Minibinder design against bacterial NusG

The target is the bacterial transcription termination/antitermination protein NusG.

Target sequence: MALQWYIIHTYSGYENRVKETLEKRIKAFGLEDKITQILIPTEKVVEVKKGKKVESVKKFFPGYILIQMEMDDHLWHFVRNTPKVTGFVGGKKPKPLTDEEVEEILSQVKTSREKPKAEIKFAPNDKVKIIDGPFKNFIGTVEEVNADKGTVRVMVTIFGRSTPVELGFLKVEKV

Starting binder sequence: SSWFSRMLQGLSEEELEQLREFLDQLMEEAEENGGSDREFQRFLREMMDDYDEHIFSEFFRERRRRQ

Predicted complex (target, then binder):
Amino acid sequence: MALQWYIIHTYSGYENRVKETLEKRIKAFGLEDKITQILIPTEKVVEVKKGKKVESVKKFFPGYILIQMEMDDHLWHFVRNTPKVTGFVGGKKPKPLTDEEVEEILSQVKTSREKPKAEIKFAPNDKVKIIDGPFKNFIGTVEEVNADKGTVRVMVTIFGRSTPVELGFLKVEKV
Amino acid sequence: SSWFSRMLQGLSEEELEQLREFLDQLMEEAEENGGSDREFQRFLREMMDDYDEHIFSEFFRERRRRQ
Repeated sequence: MALQWYIIHTYSGYENRVKETLEKRIKAFGLEDKITQILIPTEKVVEVKKGKKVESVKKFFPGYILIQMEMDDHLWHFVRNTPKVTGFVGGKKPKPLTDEEVEEILSQVKTSREKPKAEIKFAPNDKVKIIDGPFKNFIGTVEEVNADKGTVRVMVTIFGRSTPVELGFLKVEKV
Repeated sequence: SSWFSRMLQGLSEEELEQLREFLDQLMEEAEENGGSDREFQRFLREMMDDYDEHIFSEFFRERRRRQ
């Protein structure tokens, strides 16, 4: 049996506990050669809270864990019987991830640790306050959100004139 | 399931997470009732499969479009 990557379902919030429990069970049953890696896909995000930048860790697949394992009925039940596991993605016939799919997930994890993304919390027509830069403390209205660039275009009234200003997500906060 | 799958496409990330928690609760309750809820458990599993496909299809579809 070849090692392949599978996805399991857990109750939300139990991902770390399931990983720890499963690792202990694998060791206790001598299955280290058959269930070899357990990965919880996470990313770093940066938020502004009370005017300060705060880094946090966000799971980009809440309730999902990736497992590299051989697959047969015995190992399927072993993993499924772990507390707080609700099942495999695909149920009784789990479909393994392709190598490309695994690399895409792992690449997202690595990239987010090197370049944390700002959490997108703005929409068109939101009122925002500028908190950094030359327009600090001005109030404006979001015209457009560019998620790819991590920017918003904000209409700001400056000296009685409305002017569009493009700002990074970390330079604005909702009013 | 094409009904449920279309509904999923209209939900925000927050709404999808709330739906997931609701489905998890229903499945837990159904499993506690054992065989008497076997058809309902099968129905819930089908909904979970559609949910899973929605989540992962969006992730991989977006990355393929960038390539």

All structures here are modeled, and every effect on binding is a prediction rather than a measurement.

The first variant is D49N/D52S, which replaces acidic residues in the binder's third helix. The starting design has no reliable docking position, so neither aspartate can be assigned a partner. The pair is expected to enhance affinity and becomes the parent sequence. N49 hydrogen bonds to the backbone of target G90, while S52 hydrogen bonds to target Y64 and packs against Y64 and V89. Neutral polar groups probably suit this partly hydrophobic surface better than carboxylates, which are costly to bury.

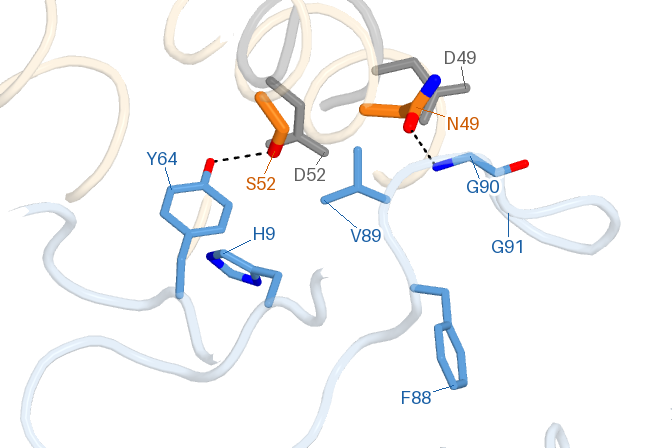
D49N and D52S near target Y64, V89 and G90, with old side chains in gray, new ones in orange and target residues in blue. These views use one predicted model apiece and draw its polar contacts as dashes; the text goes by what most predictions agree on, which may be fewer bonds.

F60L changes a residue further along the third helix, where the phenylalanine rests on target E101, E104 and I105. The edit is expected to reduce affinity sharply, and the parent sequence stays. The model can no longer place the binder with confidence. Leucine is hydrophobic too, so the size and flat shape of the ring seem to matter.

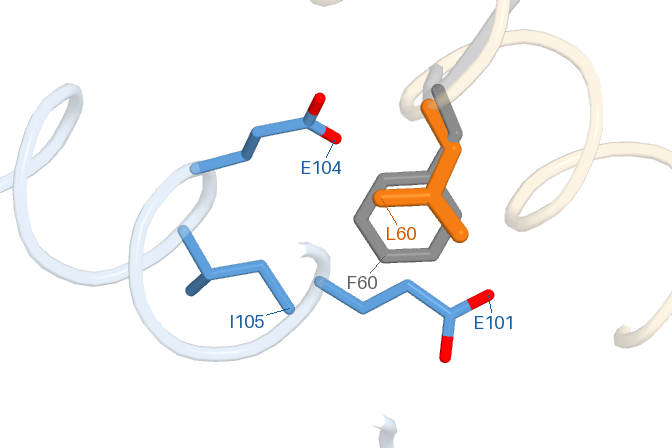
F60L, laid onto the parent pose, with target E101, E104 and I105.

M27I/E31K/F60H pairs a different change at that position with edits in the second helix, where binder M27 packs against target T86 and binder E31 hydrogen bonds to target Y11. A large loss of affinity is predicted, and the variant is dropped. It has no dependable pose, and since each edit disturbs an existing contact, any of them could be responsible.

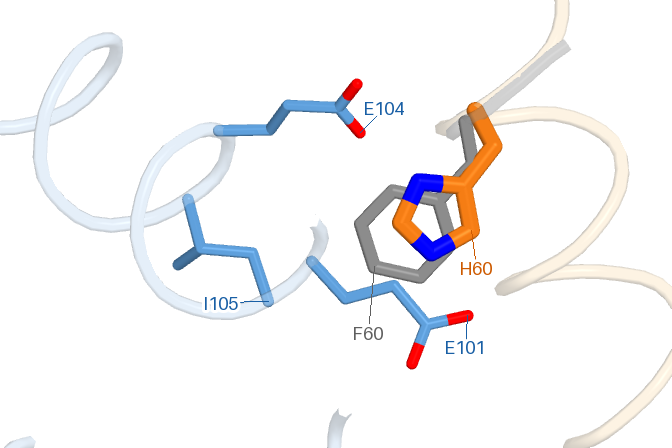
F60H from the combined variant, laid onto the parent pose, with target E101, E104 and I105.

F60H alone changes only the binder ring that lies on target E101, E104 and I105. It too is expected to reduce affinity greatly and is set aside. The docking is again uncertain, so this edit is enough to account for the previous result. Histidine is flat but smaller and more polar than phenylalanine, and it probably covers target I105 poorly.

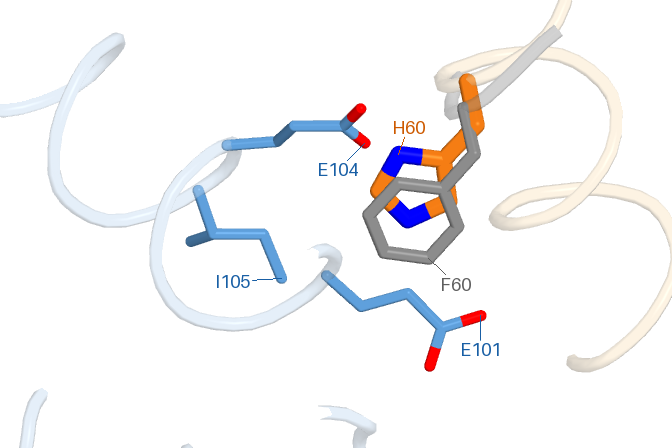
F60H alone, laid onto the parent pose, with target E101, E104 and I105.

Y51E/E53Q alters third-helix residues that only graze the target, Y51 at target Y64 and E53 at target V89. Predicted affinity falls steeply, so neither edit is kept. No clear pose remains, which such light contacts do not explain. One possibility is that Y51 helps hold the binder's own fold together.

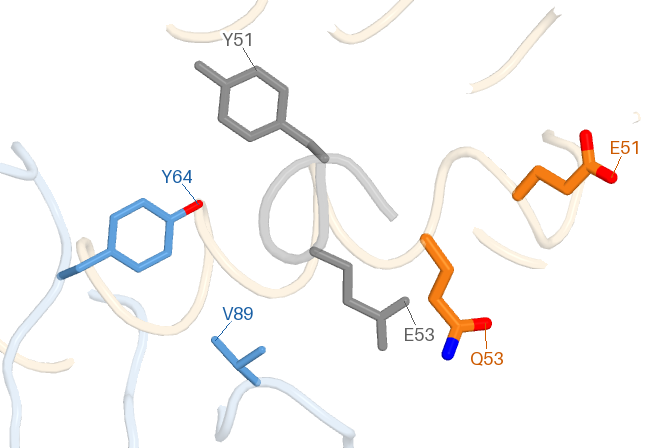
Y51E and E53Q, laid onto the parent pose, with target Y64 and V89.

Next is E31D/R45Q/F60M. In the parent sequence, E31 hydrogen bonds to target Y11, R45 in the third helix sits near the like-charged target R80, and F60 lies on target E101, E104 and I105. The combination is expected to reduce affinity severely and is discarded. The binder again lacks a settled position. Losing the ring is a plausible cause, though the shorter D31 may contribute, and any benefit of removing the charge at 45 is hidden.

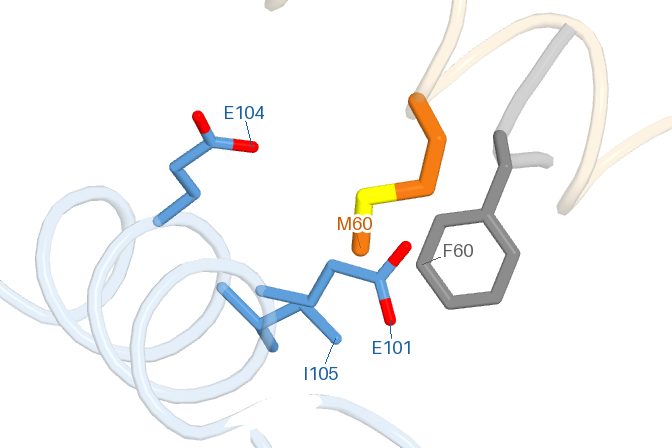
F60M with target E101, E104 and I105.

R20Q changes a second-helix arginine that hydrogen bonds to the backbone of target P62 and packs against target G63. This edit is expected to enhance affinity and joins the parent sequence. Q20 keeps the hydrogen bond but gives up the G63 contact, and binder F60 now also reaches target L97. A compact neutral amide may serve this backbone site at less cost than a long charged side chain.

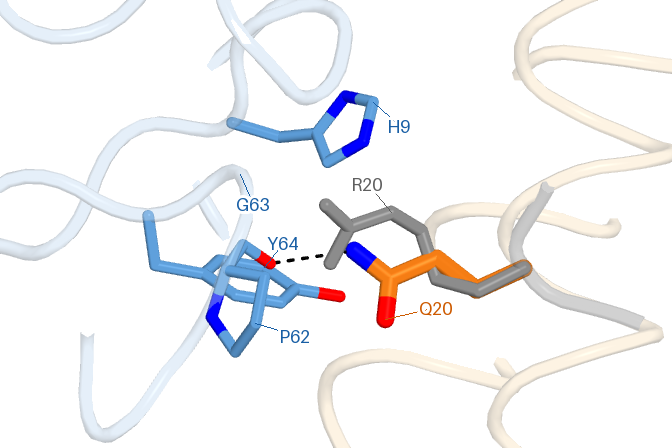
R20Q near target P62 and G63, with the old binder laid onto the new pose.

E15S/F40Y edits the second and third helices, at positions with no persistent target contact. Affinity is expected to stay about the same, and the parent sequence is retained. Neither new side chain finds a steady partner, which fits the lack of change.

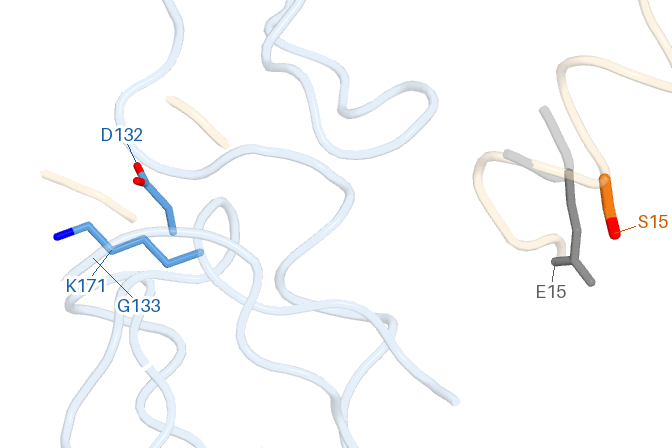
E15S near target D132, G133 and K171.

M47Y replaces a third-helix methionine that also makes no lasting contact with the target. It is expected to reduce affinity and is not carried forward. Y47 stays clear of the target, although binder I55 gains packing against target Y64. The contacts do not explain the loss, but the bulky ring may disturb packing within the binder.

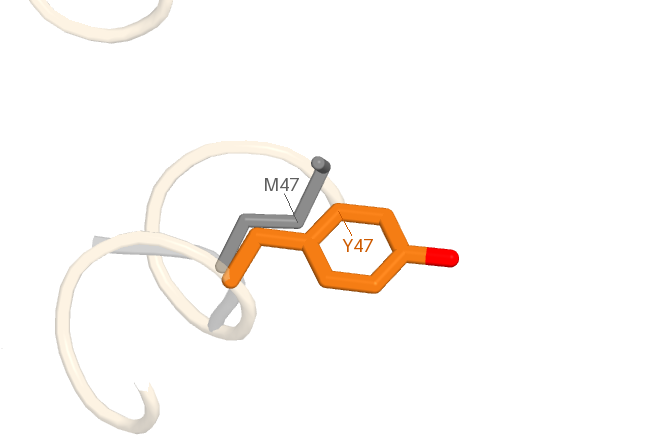
M47Y, with no target residue close enough to be drawn.

F22M swaps a second-helix ring that has no consistent target partner in the parent sequence. Predicted affinity is essentially unchanged, so F22 remains. M22 has no regular partner either, suggesting that another large hydrophobic residue is tolerated here.

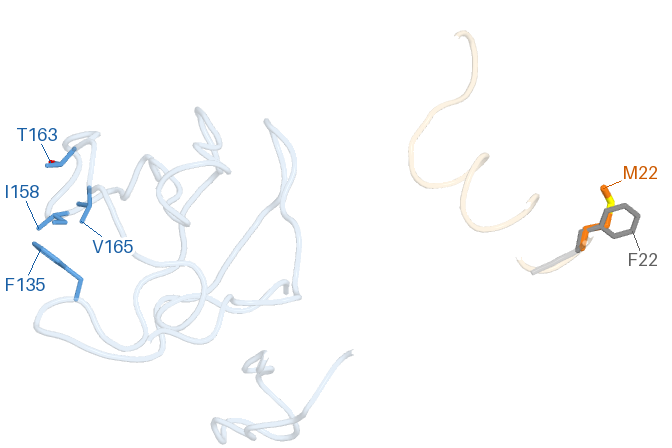
F22M near target F135, I158, T163 and V165.

In E28N/F43T, the second-helix glutamate being replaced packs against target Y11, hydrogen bonds to Y14 and forms a salt bridge with K84, while F43 in the third helix has no stable target contact. The pair is expected to reduce affinity and is left behind. N28 still packs against Y11, but it loses Y14 and holds K84 only by a hydrogen bond. Binder E15, F22 and L26 pick up contacts with target G133, V165 and T163, respectively. The shorter reach at 28 or the loss of hydrophobic bulk at 43 may outweigh those gains.

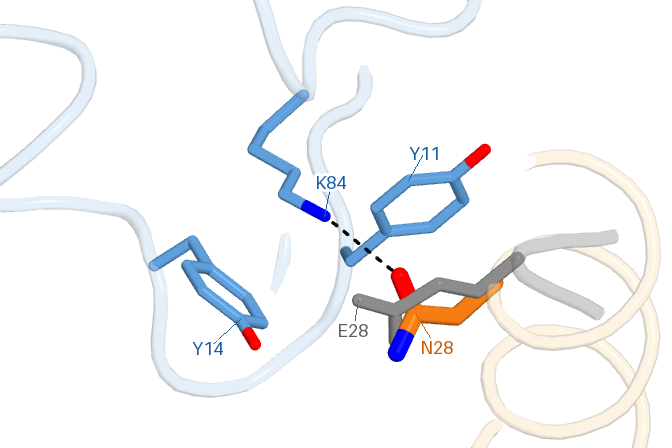
E28N with target Y11, Y14 and K84.

F22L/F40V/F60Y changes binder phenylalanines, of which only F60 steadily touches the target, at L97, E101 and I105. Lower affinity is predicted, and the parent sequence stands. Y60 packs against target E101, E104 and I105 but not L97, binder R63 gains a hydrogen bond to target S107, and L22 and V40 find no partners. Unlike the other variants at 60, this one keeps a defined pose, which supports a preference for a six-membered aromatic ring. The loss could come from the added hydroxyl or from the smaller residues at 22 and 40.

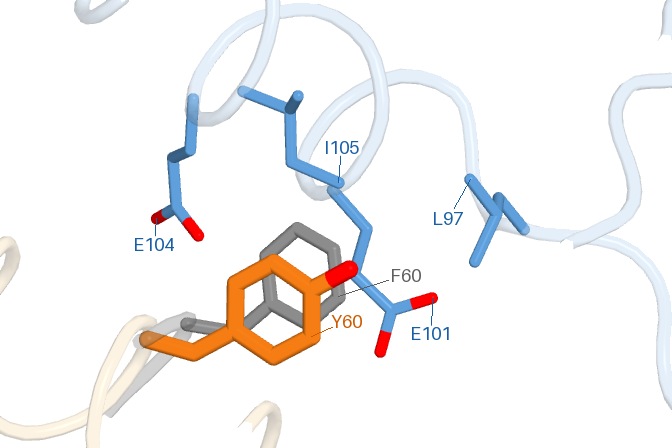
F60Y with target L97, E101, E104 and I105.

E28M/F40Y revisits the binder glutamate that engages target Y11, Y14 and K84, along with the uncontacted F40. Together the edits are expected to enhance affinity, and both enter the parent sequence. M28 packs against Y11 and Y14, and Y40 against target R161. The salt bridge and the Y14 hydrogen bond are gone, as is a hydrogen bond from the binder's M27 backbone to Y11. Nonpolar contact with the tyrosines may be worth more than those polar links, though Y40 could share the credit.

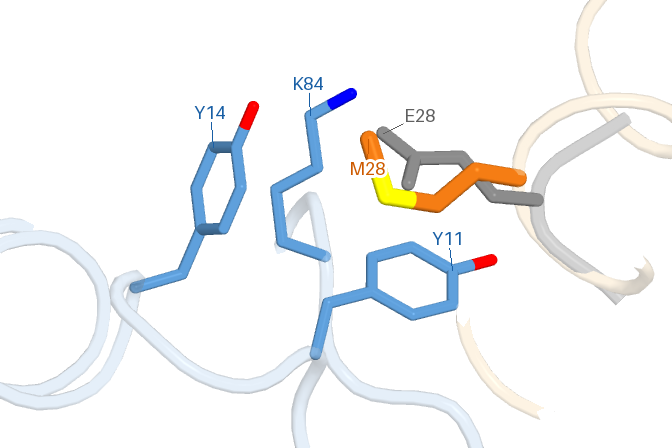
E28M with target Y11, Y14 and K84.

M28D/N33Y/Q67S replaces that methionine on target Y11 and Y14, a second-helix asparagine that brushes target R161, and the terminal glutamine that skims target E100 and E104. The variant is expected to reduce affinity substantially and is not adopted. D28 forms a salt bridge with target K84 but leaves both tyrosines, while Y33 and S67 hold no steady contacts. The edits are not separated, but the result again suggests that covering the tyrosines matters more than pairing with K84.

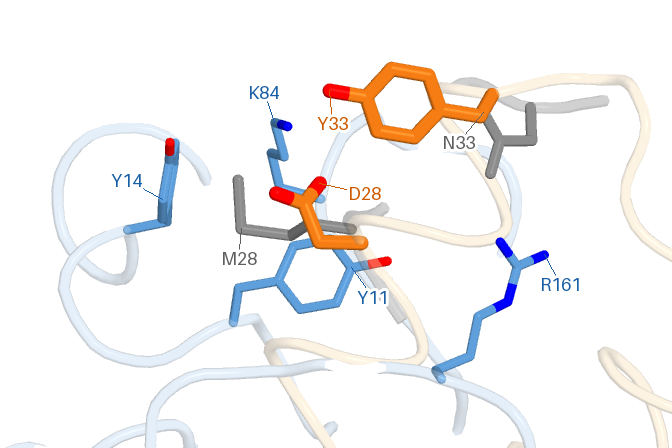
M28D and N33Y with target Y11, Y14, K84 and R161.

E15S/D24E/N33R lies wholly in the second helix. In the parent sequence, E15 forms a salt bridge with target K171 but sits near the like-charged D132. Binder D24 packs against target Y11 and hydrogen bonds to H9 and the S12 backbone, and N33 lightly touches target R161. These edits are expected to enhance affinity and are all kept. E24 retains the aspartate's contacts, adds a further hydrogen bond to S12, and packs against H9 and S12. S15 just brushes target G133 and P134, R33 has no steady partner, and M28 loses target Y14. The longer reach of E24 is the likeliest explanation, though no variant tests it alone.

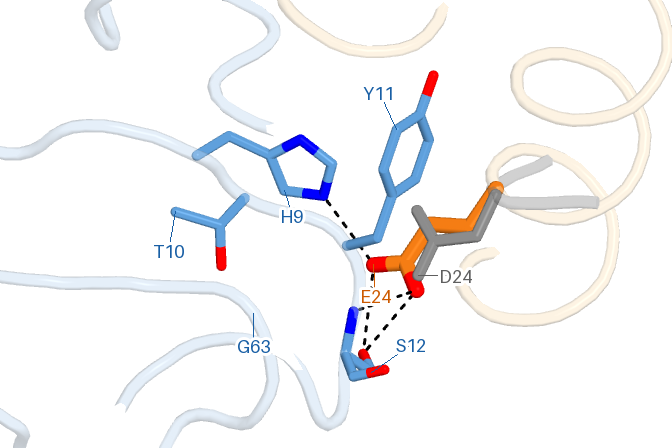
D24E with target H9, Y11 and S12.

This last variant is the best design overall. It carries E15S/R20Q/D24E/E28M/N33R/F40Y/D49N/D52S, docks confidently in the model, and is expected to have much higher affinity than the start.

Final binder sequence: SSWFSRMLQGLSEESLEQLQEFLEQLMMEAEERGGSDREYQRFLREMMNDYSEHIFSEFFRERRRRQ

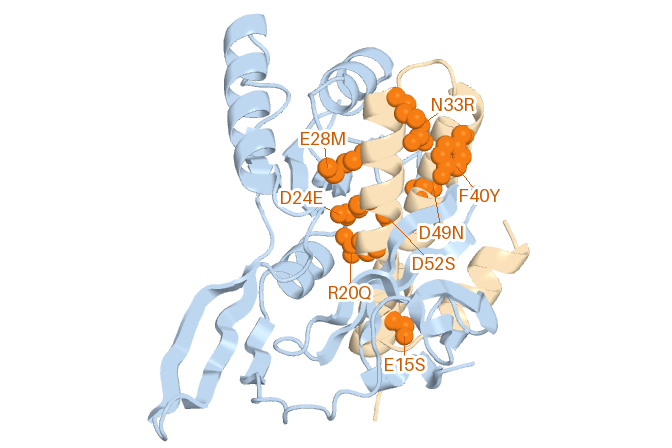
The final complex, with the target in pale blue, the binder in pale orange and side chains that differ from the start as orange spheres.

The predictions favor a binder whose third helix lays large hydrophobic side chains across target I7, F61, Y64, L97 and I105. Binder I55, F56, F59 and F60 supply these, and phenylalanine is the preferred residue among those tried at 60. Beside them, the neutral polar pair N49 and S52 suits target G90 and Y64. In the second helix, the models favor glutamine at 20 for the target P62 backbone, glutamate at 24 for H9 and S12, and methionine at 28 against Y11. Binder W3, L11, L19, F22 and F43 cover another hydrophobic patch around target P134, F135 and F159, though its importance is less well tested.

The predictions argue against a smaller or non-aromatic residue at binder position 60, aspartates at both 49 and 52, and a short polar residue at 28, even one that pairs with target K84. They also advise caution at binder M47 and Y51, where variants lose predicted affinity although these residues have little or no contact with the target.